Researcher: The site on this Streptomyces PE domain-containing protein is mostly helical and mixes greasy side chains with charged and polar ones. How can a two-helix minibinder cover the former while satisfying the latter?

The target sequence is MANEYAVTQDALTRFSKTAQERADRLREIRAALGAHSPRADAFGKLPEAEQTSQDYLERVDATLENLGFAADQQEQIGEFIEMTARSYQETEEHTGDQIRTIAAQSRGTI

The starting binder is RLTRKEKLKKAIKKFKKELVKKLKDAILDEMTDEVSEFSSEPGGDAATLASALLGNVQLIEKAVAVFAD

Here is the predicted structure of the unmutated complex.
Amino acid sequence: MANEYAVTQDALTRFSKTAQERADRLREIRAALGAHSPRADAFGKLPEAEQTSQDYLERVDATLENLGFAADQQEQIGEFIEMTARSYQETEEHTGDQIRTIAAQSRGTI
Amino acid sequence: RLTRKEKLKKAIKKFKKELVKKLKDAILDEMTDEVSEFSSEPGGDAATLASALLGNVQLIEKAVAVFAD
């Protein structure tokens, strides 16, 4: 069994789930930015917004790109954690099977 | 009372502030707590996870900084 001072399988599973949920939240924030940006609604409606909206649109585009990268990376982190948790499980199962096999051979005299 | 242009500018400022707050309060604060949790644990896997999460924090902070400027 893993101890409290090492990354445990249970902690890895919780963190992987949180990371995947956070990737979804990042994508929701990205979608809200794209949907409620003055670029989507206001730029085509108000001609005097040209200079302000040009700078704002560049910031929105950069932020959308960065949020997309962040969401993708967060999802990859969650997948890495899940793979790590599975690797720990497989190692423990292999060692456990070897011990049980030895114990079964001994128990066969009992 | 406000013109259509003034209402638009006010809405843009409010939306920007709300977006930055969501990124900071709902995302970055959670991730910073997680980095701290994993950084306090011994082990190579904890350090790897903390480093990966820090890289993601920096990417999100870059998105926030674009709006803060």

Modeller: All structures and binding changes here are computed, with nothing measured at the bench. Each trial makes substitutions in the parent, the best binder so far. Initially, the binder's first helix runs past target Tyr56, Leu33 and Arg22, and its second past target Phe80, Ile77 and Leu67.

Researcher: Would Ile27→Val with Asp45→Val help or hurt the interaction?

Modeller: Help, by prediction, so both carry forward. Val27, in the first helix, keeps isoleucine's contacts with target Arg22 and Leu26. In the second, Asp45 only grazes target Thr84 and Tyr88, whereas valine rests against Thr84. An uncharged side chain may settle there more easily, though neither substitution is tested alone.

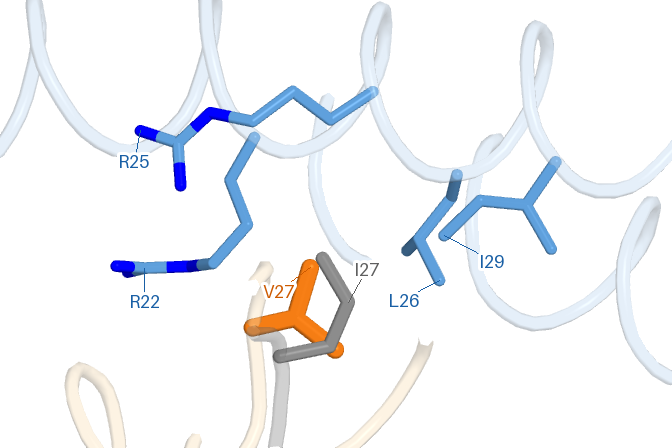
Ile27→Val near target Arg22, Arg25, Leu26 and Ile29, with the old side chain gray, the new one orange and target residues blue. In every panel, a dashed line is a polar contact in that particular model; the discussion ignores those that don't recur across predictions.

Researcher: Do Ile12→Leu, Thr48→Arg and Ala52→Ile help or hurt?

Modeller: They hurt, in the prediction. Leu12 keeps target Tyr56 and adds Arg59, binder position 48 has no lasting contact either way, and Ile52 meets target Ile77 as alanine does. These contacts don't explain the decline.

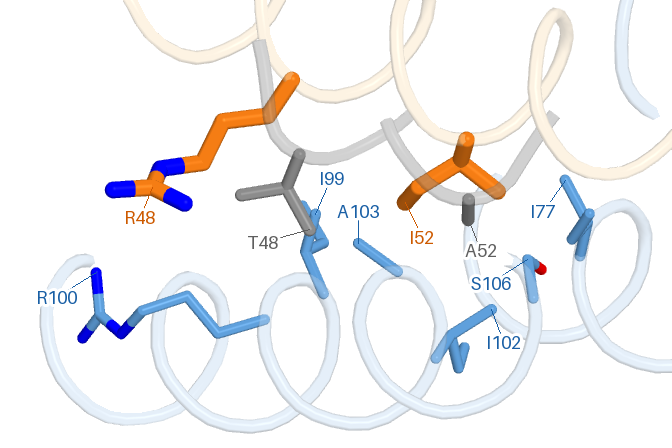
Ala52→Ile and Thr48→Arg, with target Ile77, Ile99, Arg100 and Ala103.

Researcher: Suppose Lys22→Pro and Ala63→Ile are present. Is this a poorer binder?

Modeller: Yes, a poorer one is predicted. Pro22 loses lysine's contact with target Ile29, and proline tends to disrupt a helix. Ile63 still touches target Asn66 and Leu67 but lacks alanine's backbone hydrogen bond to target Thr63. Either could be responsible.

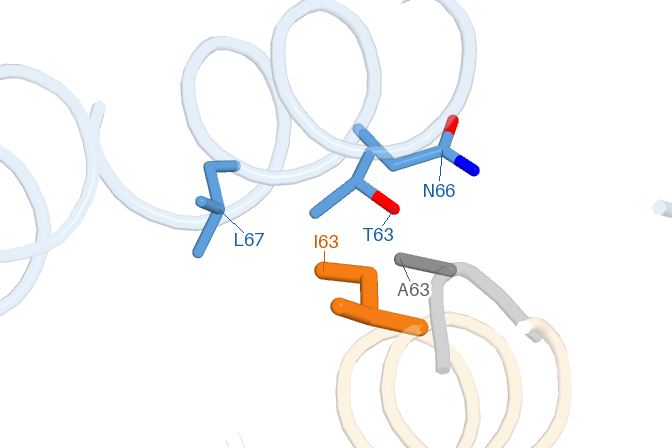
Ala63→Ile beside target Thr63, Asn66 and Leu67.

Researcher: I'm curious whether Leu8→Glu with Phe15→Leu holds the target more firmly than the parent does.

Modeller: Yes, more firmly as modelled, and this becomes the parent. Glu8 lies against target Thr52, as leucine does, and may suit that polar neighbour better. Leu15 keeps target Leu33 but gives up phenylalanine's contact with His36. The contacts offer no clear reason for the gain.

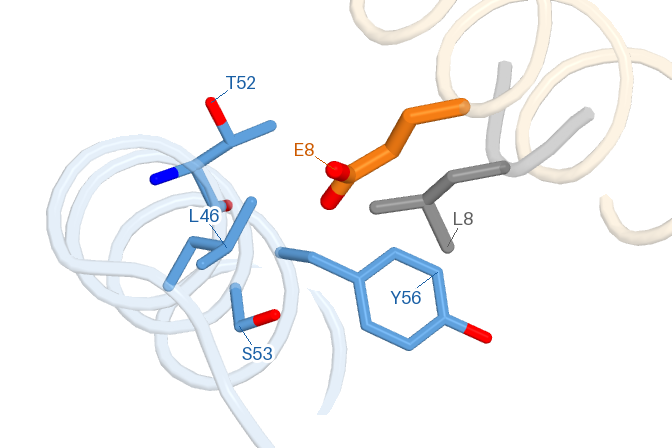
Leu8→Glu among target Leu46, Thr52, Ser53 and Tyr56.

Researcher: Do Ala52→Val and Leu59→Gly strengthen or weaken the complex?

Modeller: They are predicted to weaken it greatly. Val52 keeps target Ile77 and adds Ala103, but Gly59 abandons leucine's packing against target Phe69 and Ala70. Other second-helix contacts with target Ile77 and Phe80 also disappear. Glycine plausibly both uncovers a hydrophobic patch and loosens the helix.

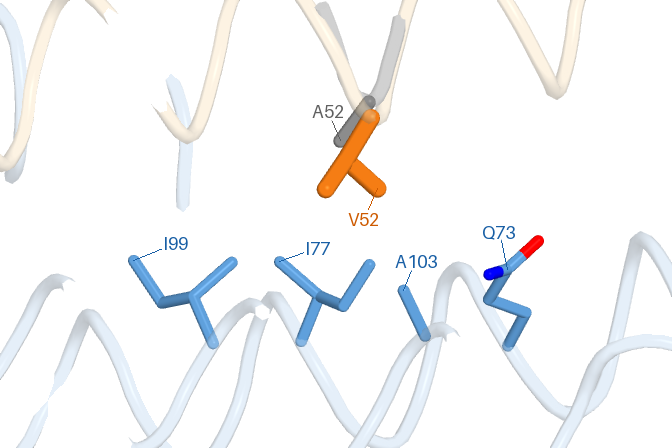
Ala52→Val with target Gln73, Ile77, Ile99 and Ala103.

Researcher: Would Lys22→Arg and Ala52→Lys help or hurt binding?

Modeller: The prediction is that they help, and both are kept. Arg22 retains target Ile29 and also reaches Phe43, in a loop. Lys52 extends alanine's contact with target Ile77 to Phe80. Long charged side chains have hydrocarbon stems, which probably cover these greasy residues while the tips stay in water.

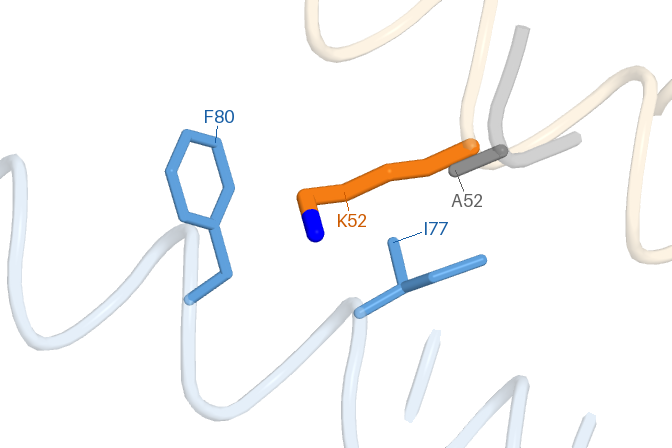
Ala52→Lys beside target Ile77 and Phe80.

Researcher: At the binder's C-terminus, do Ala68→Ser and Asp69→Asn help or hurt?

Modeller: Neither, as computed, so the parent stays. Ser68 skims target Arg59 just as alanine does, and Asn69 brushes it where aspartate has no stable contact. This end seems too peripheral for such mild changes to matter.

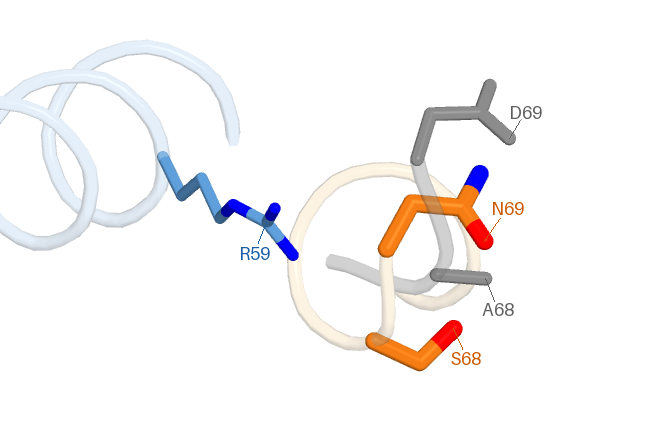
Ala68→Ser and Asp69→Asn near target Arg59.

Researcher: Suppose the binder carries Glu8→Leu, Met31→Asp and Asp69→Ser. Does it bind more poorly?

Modeller: Yes, far more poorly by prediction, with no reliable placement on the target. In the current parent, binder Glu8 hydrogen-bonds to target Ser53, Met31 leans on target Arg22, and Asp69 is free. Leu8 is tolerated in earlier designs, so I suspect Asp31, which puts a short charged group beside the binder's acidic Glu30 and Glu34.

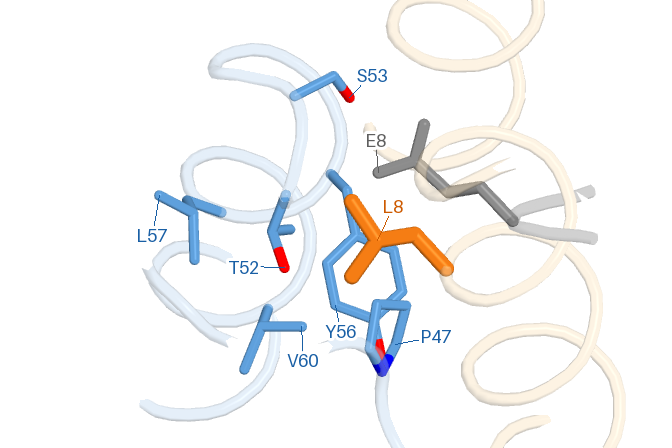
Glu8→Leu, overlaid on the earlier design's pose, near target Thr52, Ser53 and Tyr56.

Researcher: Do Glu8→Lys and Lys62→Arg leave the target more firmly bound?

Modeller: No, about as firmly in the model, and neither is kept. Lys8 trades glutamate's hydrogen bonds with target Ser53 for contact with Thr52. Arg62, like lysine, hardly reaches target Asn66. Binder position 8 apparently doesn't require a negative charge.

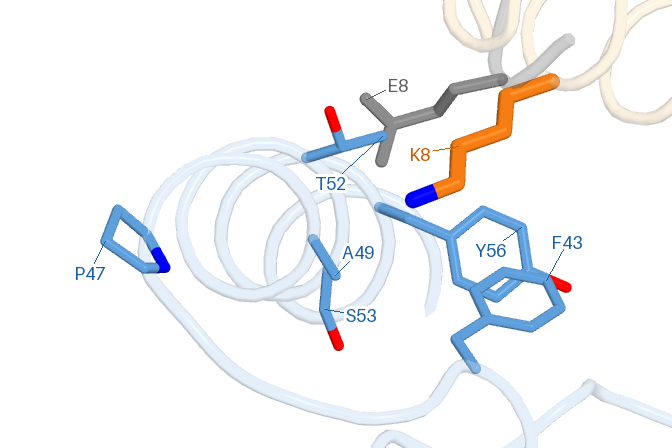
Glu8→Lys with target Phe43, Thr52, Ser53 and Tyr56.

Researcher: Do Arg4→His, Glu30→His and Ala63→Leu strengthen or weaken the complex?

Modeller: They weaken it sharply in the prediction, which finds no convincing arrangement. In the parent, binder Arg4 hydrogen-bonds to target Gln51, Glu30 forms salt bridges with target Arg22 and Arg25, and Ala63 sits against target Asn66 and Leu67. Mostly neutral histidine is a poor partner for arginines, and leucine may crowd alanine's spot, but the blame can't be divided.

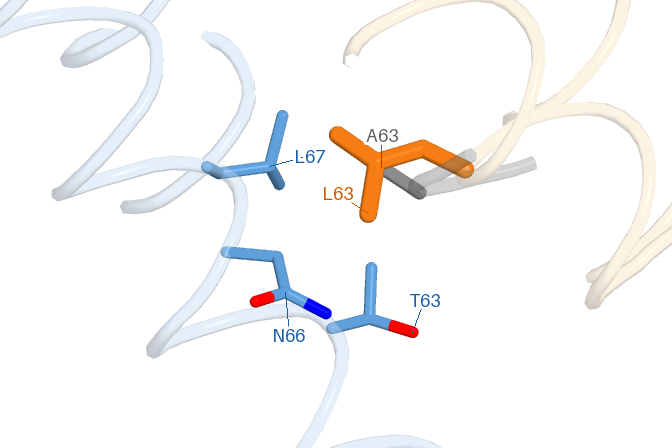
Ala63→Leu beside target Thr63, Asn66 and Leu67.

Researcher: Would Glu18→Leu, Leu19→Ala and Leu59→Phe help or hurt the interaction?

Modeller: Hurt, and badly: no dependable binding mode is predicted. The parent's Glu18 touches target Ala42 and Phe43, its Leu19 also meets Phe43, and its Leu59 covers target Phe69 and Ala70. Alanine may leave a gap, while a rigid phenylalanine ring may not fit where leucine does.

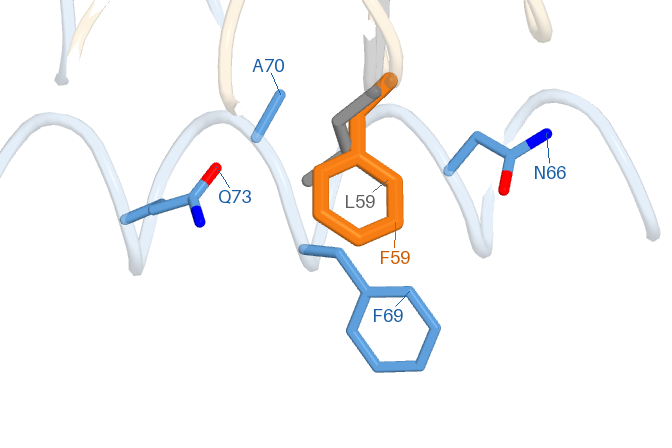
Leu59→Phe among target Asn66, Phe69, Ala70 and Gln73.

Researcher: Do Glu18→Asp and Glu30→Lys help or hurt?

Modeller: They are expected to hurt severely, and the binder's position becomes uncertain. Asp18 has less reach than glutamate toward the target's Ala42–Phe43 loop. The likelier culprit is Lys30, which puts a positive charge where glutamate pairs with target Arg22 and Arg25.

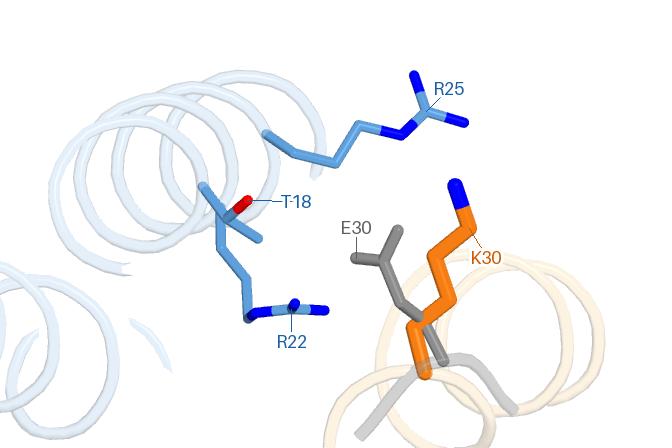
Glu30→Lys near target Thr18, Arg22 and Arg25.

Researcher: Suppose we have Leu19→Phe and Glu34→Lys. Is the binder poorer?

Modeller: Yes, much poorer as modelled. Binder residue 19 moves from target Phe43 to Ile29, Leu33, Thr63 and Leu67, while binder Leu15 loses target Leu33. Lys34 forfeits glutamate's salt bridge to target Arg22 and sits near target Arg14, a like charge. Repulsion, crowding or both could outweigh the ring's new contacts.

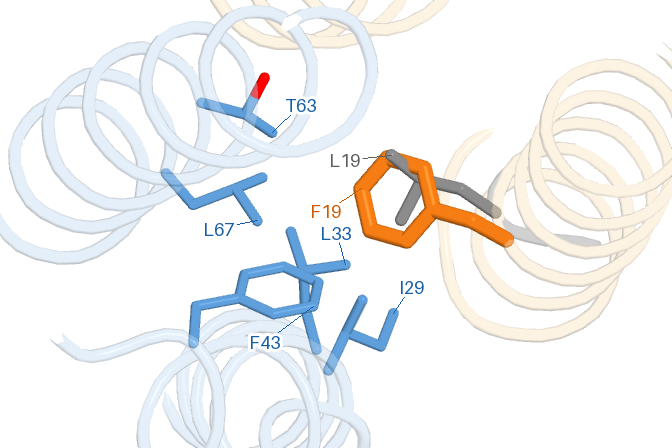
Leu19→Phe with target Ile29, Leu33, Phe43, Thr63 and Leu67.

Researcher: I wonder whether Ala11→Gly with Arg22→Pro grips the target more firmly.

Modeller: No, the predicted grip is far weaker, and the binder shifts. Gly11 loses alanine's contact with target Pro47, and Pro22 loses arginine's with target Ile29 and Phe43. Binder Ala26 also lets go of target Arg25. Both new residues disfavor helices, so the first helix probably suffers.

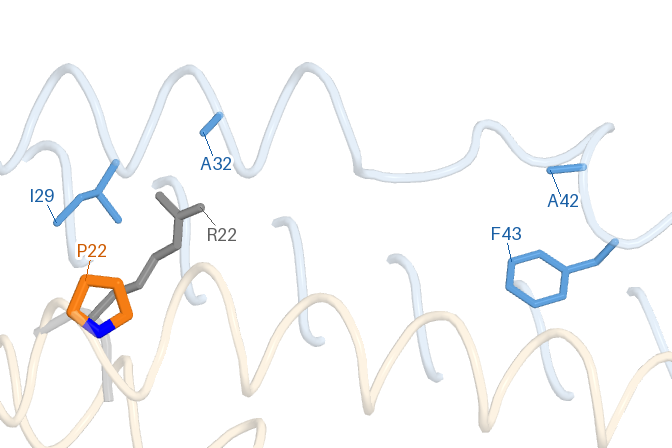
Arg22→Pro near target Ile29, Ala32, Ala42 and Phe43.

Researcher: Do Ile12→Leu, Glu18→Leu and Gly55→Ala strengthen or weaken the complex?

Modeller: Neither, by prediction, so the parent stands. Leu12 again adds target Arg59 to Tyr56, Leu18 keeps target Phe43 but drops Ala42, and Ala55 scarcely meets target Gln73, like glycine. This suggests that Leu12 and Leu18 are not the main trouble in their earlier combinations.

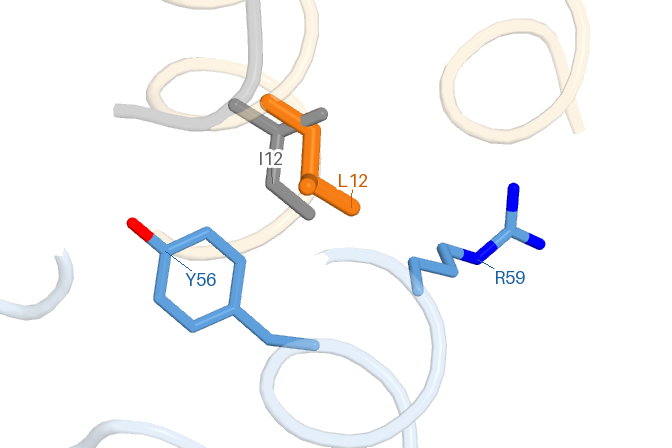
Ile12→Leu beside target Tyr56 and Arg59.

Researcher: Would Glu8→Phe and Asp69→Glu help or hurt binding?

Modeller: Hurt, according to the model. Phe8 exchanges glutamate's hydrogen bonds to target Ser53 for contacts with Phe43, Thr52 and Tyr56, while the previously free binder residue 69 just grazes target Arg59. Lys8 loses those bonds without evident cost, so the ring's bulk is a more plausible cause.

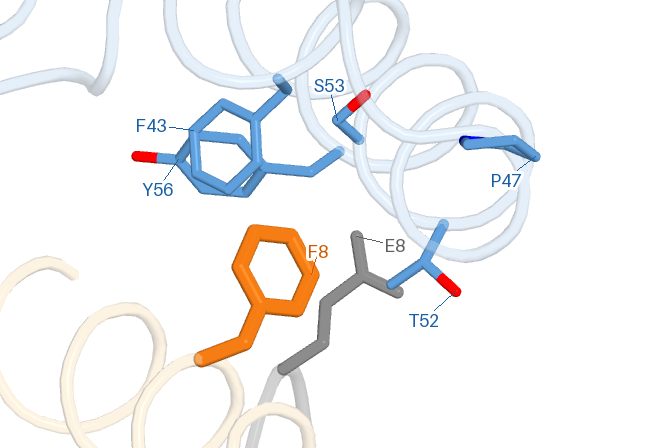
Glu8→Phe among target Phe43, Thr52, Ser53 and Tyr56.

Researcher: Do Glu18→Leu and Arg22→Ser help or hurt?

Modeller: The computed result is that they hurt a great deal. Leu18 now loses both target Ala42 and Phe43, and Ser22 keeps target Ile29 but not Phe43. Since Leu18 is tolerated alongside binder Arg22, the short serine looks responsible, perhaps because both positions now release that loop.

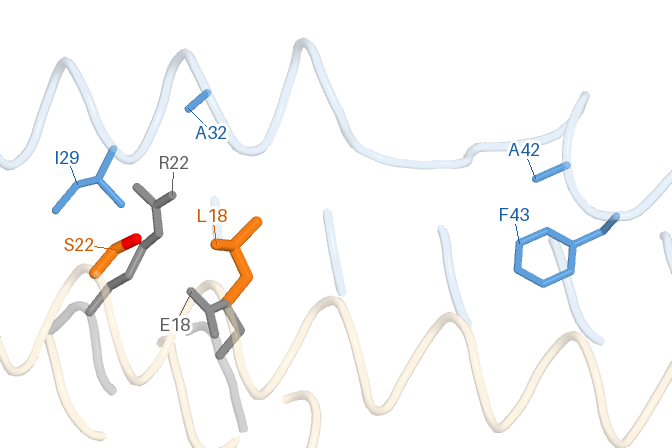
Arg22→Ser and Glu18→Leu with target Ile29, Ala32, Ala42 and Phe43.

Researcher: Suppose Arg4→Ser, Asn56→Glu and Val66→Pro are present. Does the binder become poorer?

Modeller: No, it is predicted to be better, and all three are kept. Ser4 leaves arginine's partner, target Gln51, touches Ala49, and hydrogen-bonds to Thr52 and the Phe43 backbone. Glu56 loses asparagine's bond to the target Ala70 backbone, but bonds to both Gln73 and Gln74 and packs against Ile77. Pro66 preserves valine's contacts with target Arg59 and Ala62, probably tolerated because the helix is ending. Binder Glu8 also gains a salt bridge to target Arg59. The richer polar network may explain the gain, though no substitution can claim it alone.

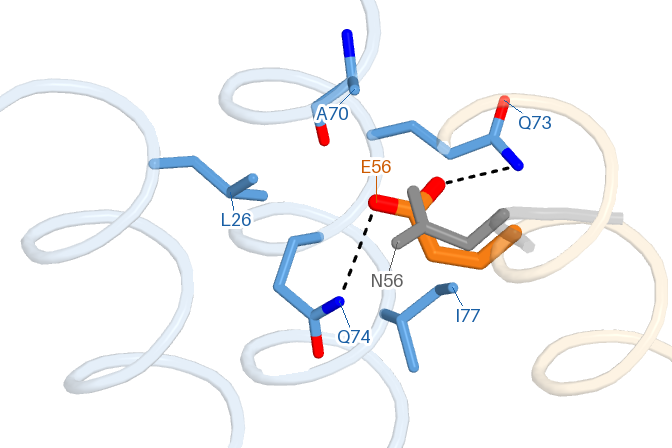
Asn56→Glu with target Leu26, Ala70, Gln73, Gln74 and Ile77.

Researcher: Which design is best overall?

Modeller: That last one, with a confidently modelled interface and far better predicted binding than the start. It carries Ser4, Glu8, Leu15, Arg22, Val27, Val45, Lys52, Glu56 and Pro66.

Its sequence is RLTSKEKEKKAIKKLKKELVKRLKDAVLDEMTDEVSEFSSEPGGVAATLASKLLGEVQLIEKAVAPFAD

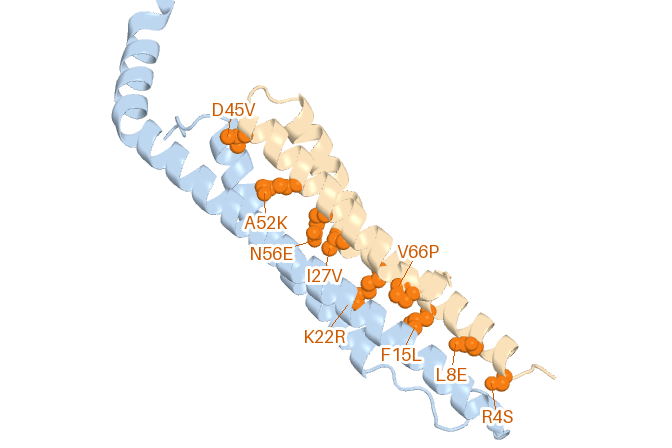
The final complex, with the target pale blue, the binder pale orange and side chains that differ from the start as orange spheres.

Researcher: What does this target want from a binder?

Modeller: The predictions favor acidic residues at binder positions 30 and 34, facing the target's Arg22 and Arg25, with Met31 alongside. They favor long side chains at binder 22 and 52, lying over target Ile29 and over Ile77 and Phe80. Leucine suits binder 19 and 59, and small alanine suits 63. Binder Leu15, Leu23, Val27, Val45, Leu49 and Phe67 supply further hydrophobic cover, while Ser4, Glu8 and Glu56 provide hydrogen bonds.

They disfavor lysine facing the target's arginine patch, proline or glycine replacing mid-helix contact residues, and extra bulk at binder 8, 19, 59 or 63. Because every trial combines substitutions, each of these preferences remains an inference.